The surface this nanobody covers on a bacterial DUF2200 domain-containing protein is mostly helical, mixing hydrophobic and charged side chains beside a short loop. All structures and outcomes described here come from computation, and none from experiment.

Target sequence: MDTVIYWFTGYDKEGLQAQLEKEVDIETFFAEAPQMHPNASKIKGVVCGVRVEEIADPLMQKIRWLDKLVDELAKGKAMEKVLRS

Starting nanobody: QVQLVESGGGLVQPGGRLRLSCAASGFSHKYYYMQWYRQSPGTERELVAAIAMDLGNTDYGDSVKGRFTISRDNAKTTVYLEMNSLKPEDTATYYCSARLLFLSYWGRGTQVTVSS

Predicted structure:
Amino acid sequence: MDTVIYWFTGYDKEGLQAQLEKEVDIETFFAEAPQMHPNASKIKGVVCGVRVEEIADPLMQKIRWLDKLVDELAKGKAMEKVLRS
Amino acid sequence: QVQLVESGGGLVQPGGRLRLSCAASGFSHKYYYMQWYRQSPGTERELVAAIAMDLGNTDYGDSVKGRFTISRDNAKTTVYLEMNSLKPEDTATYYCSARLLFLSYWGRGTQVTVSS
């Protein structure tokens, strides 16, 4: 879980913890992310009936991109395949 | 503070119907999705249904497709699970869950028992 978040957002352990302690809203969480991963656009597929690559709203897409990665990990996909290269 | 309260569980005969409700409060926006899970003693929790609260898209577990329907109210504060053609194997505690990014919230559960 945490590895996926670090890869996706560029947060490290301390940076993520700080944002959770400040209880920042979702927009701020992504806006202050140190480095959204450049390969995030390679995330494709369906989560909860929604095809993530077809989402037009940028904030919604980031939310569902992360949802997709977490879902893959929860379903036992190998980490090296979850983290798009 | 997020709160999830389930209701609507009970005892019903095979072939019967039930409607579960989950009232959600404490969310500041609509970018989350709601899920129903169920668990029988000695088993792992099983995803039953999910709905994206912003878009309304749905997903179902294979064992309930065609029999159960997840929906939401117009205010997007309550989620329903319409359960039709109930079978003894649907007997379980049903949990409402909400997920926002990597954060998960859970209700206390409501018992559904299908028995003649």

Residues are numbered sequentially along each chain, without an antibody scheme. Every change is made in the binder, on the best design so far, called the parent sequence.

The starting design has no reliable modelled placement on the target, so what comes of changing tyrosine 33 to tryptophan, aspartate 54 to tyrosine and aspartate 59 to glutamine? The variant is a poorer predicted binder. It cannot be placed either, so no contacts explain the decline.

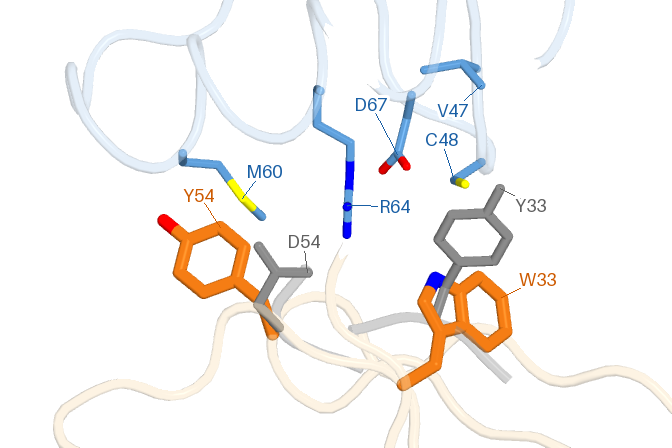
Tyrosine 33 to tryptophan and aspartate 54 to tyrosine near target Cys48, Met60 and Arg64, with old side chains gray, new ones orange and target residues blue. Only one of the repeated predictions is pictured each time, with dashes for its possible hydrogen bonds; a bond that most other predictions lack is treated as absent in the text.

What about lysine 30 to tyrosine and tyrosine 33 to isoleucine in CDR1, with asparagine 57 to histidine in CDR2? This variant is predicted to bind far more tightly and becomes the parent sequence. It settles onto the target, with Ile33 against target Cys48 and Arg64 and His57 against target Val50, while Tyr30 makes no lasting contact. Isoleucine may fit where an aromatic ring is too bulky, though the credit cannot be divided.

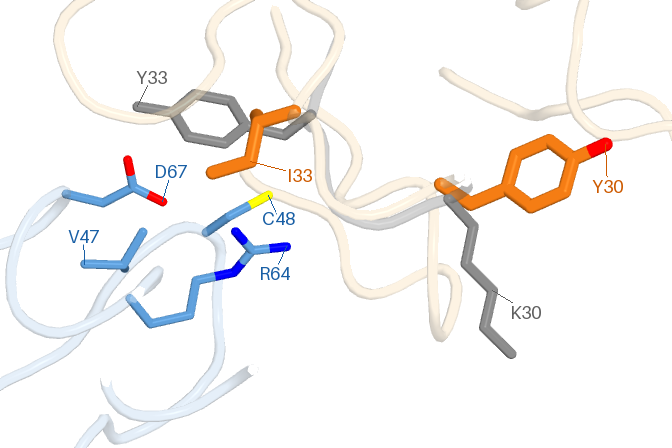
Tyrosine 33 to isoleucine and lysine 30 to tyrosine, with target Cys48 and Arg64.

In CDR2, Asp59 rests against target Cys48. What happens on changing aspartate 59 to arginine? Predicted binding is much weaker, and the binder loses its defined position. The longer side chain or the reversed charge may be responsible.

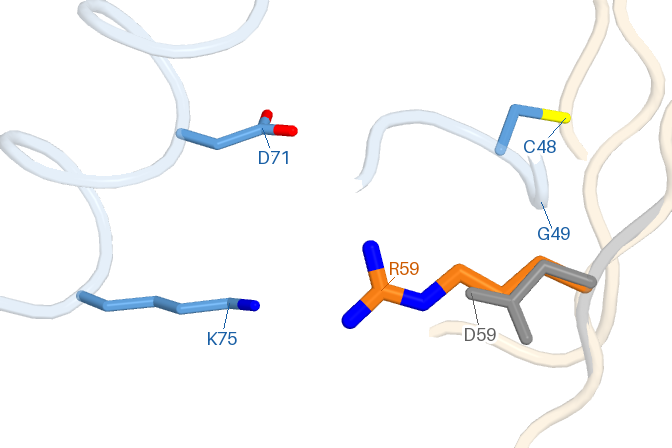
Aspartate 59 to arginine, overlaid on the parent pose near target Cys48 and Gly49.

Binder Ala50 grazes target Cys48. In CDR3, Arg99 forms salt bridges with target Asp67 and Asp71, and Leu101 touches target Phe29, Phe30, Ile63 and Leu66. How do alanine 50 to valine, arginine 99 to tyrosine and leucine 101 to asparagine fare together? They are predicted to be very damaging, leaving no dependable complex. Lost charge pairing is a plausible contributor.

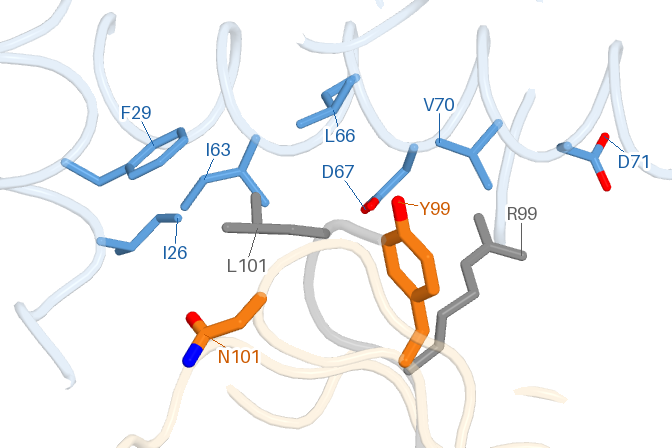
Arginine 99 to tyrosine and leucine 101 to asparagine near target Phe29, Asp67 and Asp71.

Binder Asp54 lies against target Met60 and pairs with target Arg64. Does changing aspartate 54 to glutamate matter? It is predicted to be tolerated, without a gain, so the parent sequence stays. Glu54 keeps the Met60 contact but loses the salt bridge, suggesting that this pairing is dispensable.

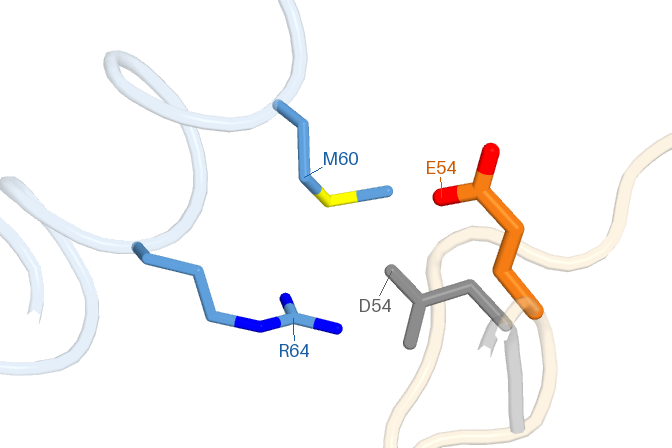
Aspartate 54 to glutamate beside target Met60 and Arg64.

Back beside target Cys48, what does aspartate 59 to tyrosine do? The variant is predicted to bind more weakly, although Tyr59 still touches Cys48 and binder Phe102 now reaches target Phe29. The contacts do not explain this, but both replacements tried suggest a preference for a small or acidic residue.

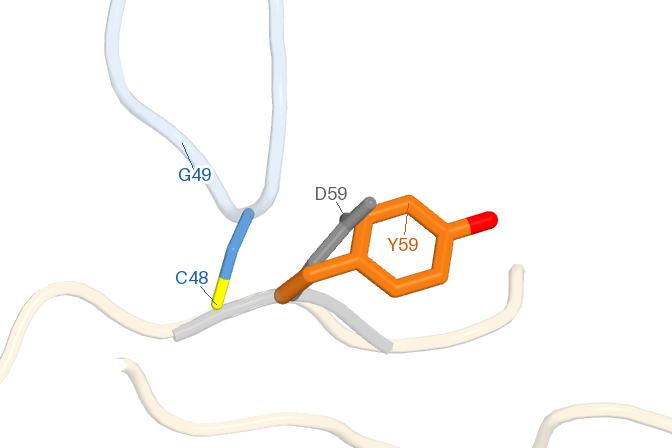
Aspartate 59 to tyrosine beside target Cys48 and Gly49.

What if alanine 50 to leucine, aspartate 54 to phenylalanine and arginine 99 to histidine are combined, altering a light touch on target Cys48 and the salt bridges to target Arg64, Asp67 and Asp71? The result is a far poorer predicted binder with no settled orientation. Histidine, shorter and mostly neutral, probably cannot stand in for arginine, and added bulk elsewhere may contribute.

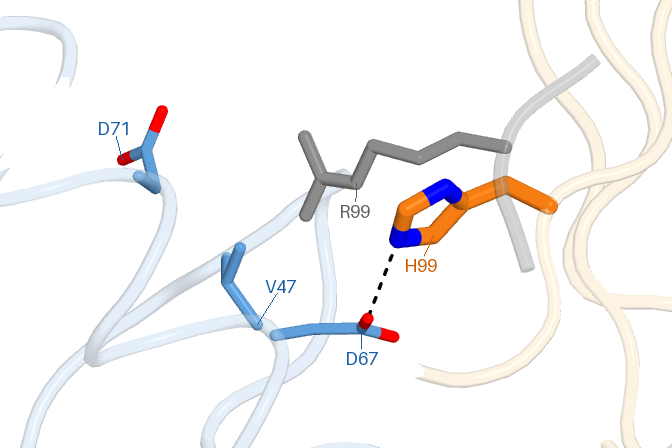
Arginine 99 to histidine near target Asp67 and Asp71.

Binder Ile33 nestles against target Cys48 and Arg64. What follows from changing isoleucine 33 to alanine? This alone is predicted to be severely damaging. The binder no longer docks reliably, probably because a methyl group cannot fill the space that isoleucine occupies.

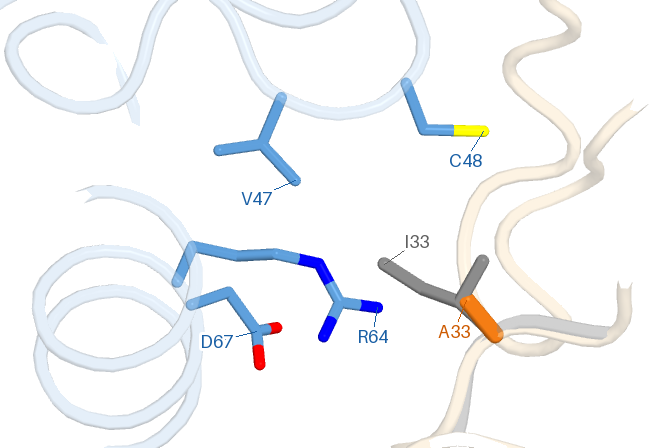
Isoleucine 33 to alanine, overlaid on the parent pose near target Cys48 and Arg64.

In CDR1, Tyr31 contacts target Ile26, Leu59, Met60 and Ile63, and its backbone hydrogen-bonds to target Arg64. How does tyrosine 31 to phenylalanine turn out? Predicted binding weakens. Phe31 keeps all of these except Ile26, while binder Arg99 loses a hydrogen bond to the backbone of target Asp67. The hydroxyl may help seat the ring and the neighbouring CDR3.

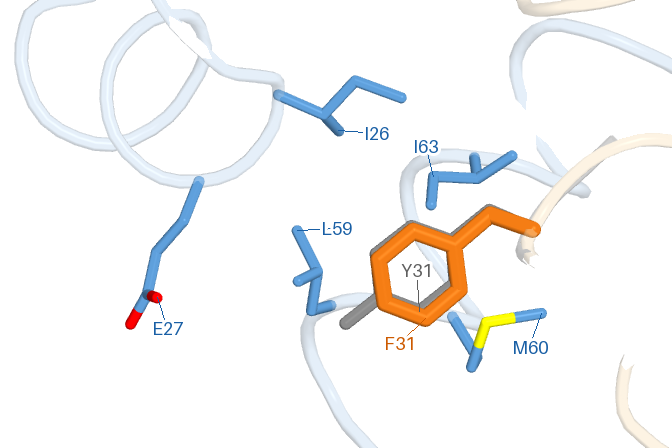
Tyrosine 31 to phenylalanine among target Ile26, Leu59, Met60 and Ile63.

And if tyrosine 31 to phenylalanine comes with isoleucine 33 to valine and histidine 57 to alanine, at the positions touching target Cys48 and Val50? The variant is predicted to bind far more weakly, and its placement becomes uncertain. Each side chain shrinks, so several losses of packing may add up.

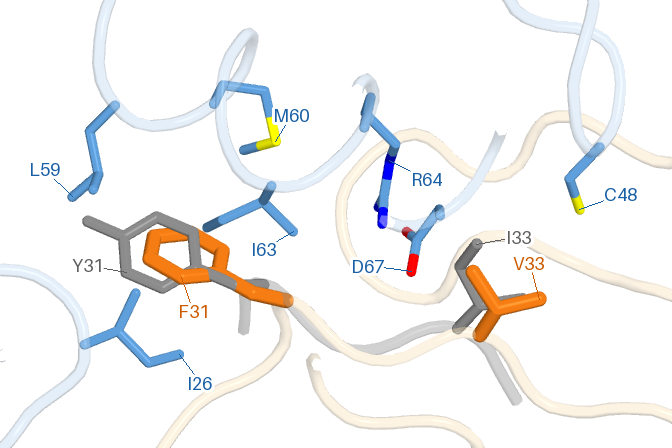
Tyrosine 31 to phenylalanine and isoleucine 33 to valine near target Ile26, Cys48 and Arg64.

Binder Tyr32 and Ala50 only brush target Arg64 and Cys48, respectively, while Arg99 engages the target's aspartates. What of tyrosine 32 to tryptophan, alanine 50 to glycine and arginine 99 to proline? The combination is predicted to be highly damaging, and no clear interface emerges. Proline removes the positive charge and may also distort CDR3, though its effect is not isolated.

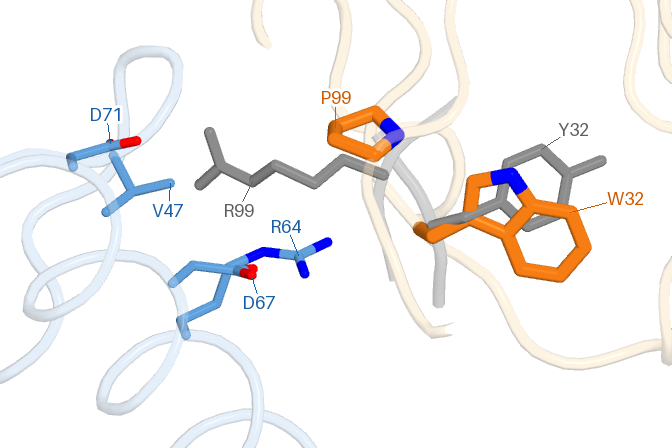
Arginine 99 to proline and tyrosine 32 to tryptophan, overlaid on the parent pose near target Arg64, Asp67 and Asp71.

In CDR1, Ser28 has no consistent partner on the target. Does serine 28 to threonine make a difference? Predicted binding is about the same, and the change is not kept. Binder Phe102 picks up target Phe29, but Thr28 stays out of contact, which probably explains the tolerance.

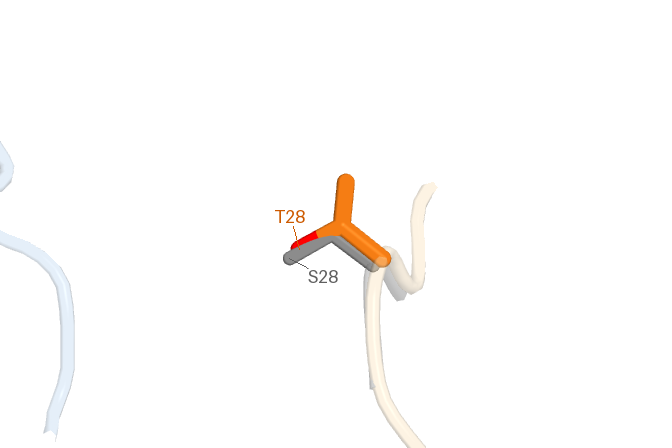
Serine 28 to threonine, with no target residue close enough to draw.

Beyond the salt-bridging Arg99, binder Leu100 touches target Ile26, and Phe102 touches target Met1, Ile5 and Leu20. Where do arginine 99 to serine, leucine 100 to isoleucine and phenylalanine 102 to serine lead? They give a poorer predicted binder. Ile100 holds on to Ile26, but Ser99 has no stable partner, Ser102 merely skims the surface, and binder Leu101 loses target Ile63. The serines likely give up both charge pairing and hydrophobic burial.

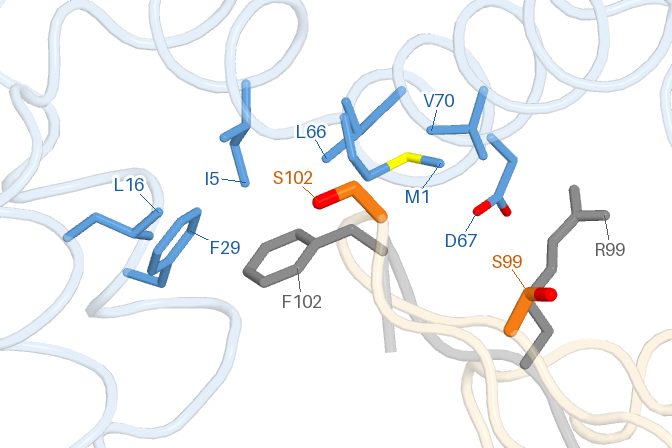
Phenylalanine 102 to serine and arginine 99 to serine near target Met1, Ile5 and Asp67.

How about aspartate 54 to serine, arginine 99 to phenylalanine and leucine 100 to isoleucine, which replace partners of target Arg64, the aspartate pair and Ile26? Predicted binding falls sharply, with no trustworthy arrangement of the chains. A nonpolar ring facing acidic residues is a likely cause, although the other changes may share the blame.

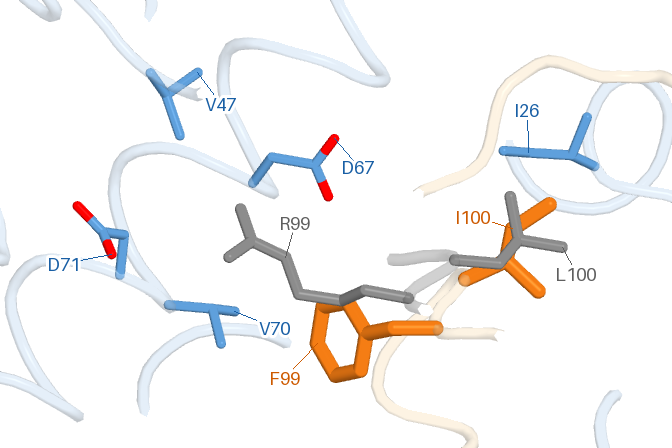
Arginine 99 to phenylalanine and leucine 100 to isoleucine near target Ile26, Asp67 and Asp71.

Given that binder Ile33 touches target Cys48 and the positively charged Arg64, what does isoleucine 33 to aspartate bring? The variant is a much poorer predicted binder and cannot be positioned with confidence. Together with the alanine result, this suggests that the site needs nonpolar bulk despite the nearby charge.

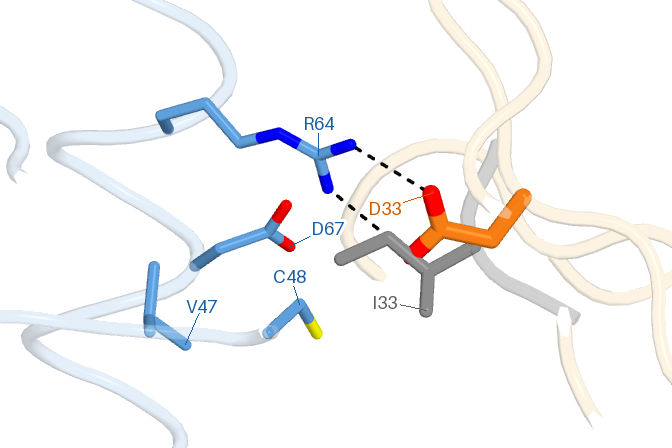
Isoleucine 33 to aspartate near target Cys48, Arg64 and Asp67.

Binder Leu101 sits among target Phe29, Phe30, Ile63 and Leu66. What is the effect of leucine 101 to glycine? It is predicted to be advantageous, and this variant becomes the parent sequence. The Gly101 backbone hydrogen-bonds to target Asp67, while binder Leu100 gains target Ile63 and Phe102 gains target Phe29 and Leu66. Glycine's flexibility may let the loop settle so that its neighbours take over the hydrophobic patch.

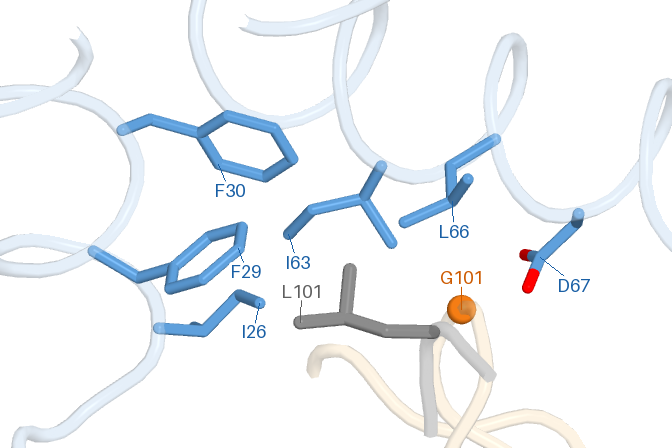
Leucine 101 to glycine near target Phe29, Ile63, Leu66 and Asp67.

In CDR1, His29 makes no persistent contact with the target. What does histidine 29 to leucine do? The variant is predicted to bind more tightly and is kept. Leu29 also lacks a steady partner, but binder Tyr30 now leans on target Met60, so the benefit may come indirectly through the shape of the loop.

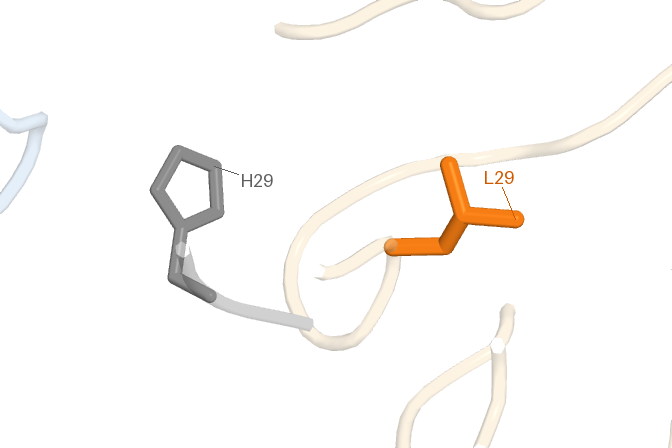
Histidine 29 to leucine, with the old binder overlaid on the new pose and no target residue close enough to draw.

This last variant is the best overall, a far better predicted binder than the start, with a confidently modelled interface. It carries histidine 29 to leucine, lysine 30 to tyrosine, tyrosine 33 to isoleucine, asparagine 57 to histidine and leucine 101 to glycine.

Final sequence: QVQLVESGGGLVQPGGRLRLSCAASGFSLYYYIMQWYRQSPGTERELVAAIAMDLGHTDYGDSVKGRFTISRDNAKTTVYLEMNSLKPEDTATYYCSARLGFLSYWGRGTQVTVSS

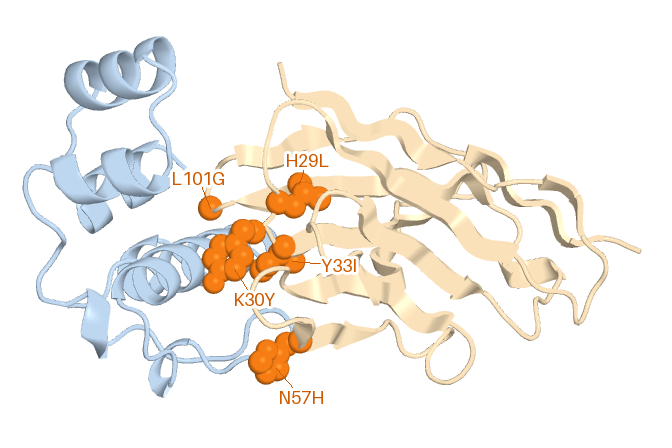
The final complex, with the target pale blue, the binder pale orange and side chains that differ from the start as orange spheres.

The predictions favor a binder that covers the target's hydrophobic helical faces: Tyr31 and Leu100 on target Ile26 and Ile63, Tyr30 on target Met60, and Phe102 among target Met1, Ile5, Leu20, Phe29 and Leu66. Along the target's loop, they favor nonpolar Ile33 and small, acidic Asp59 at Cys48, with His57 at Val50. Glycine at binder position 101 and leucine at 29 appear to help their neighbours pack. Binder Arg99 complements target Asp67 and Asp71, and every variant replacing it is a poorer predicted binder, though it is never changed alone. The changes to avoid are shrinking or charging position 33, removing the hydroxyl at 31, putting a large residue at 59 and, probably, giving up the positive charge at 99.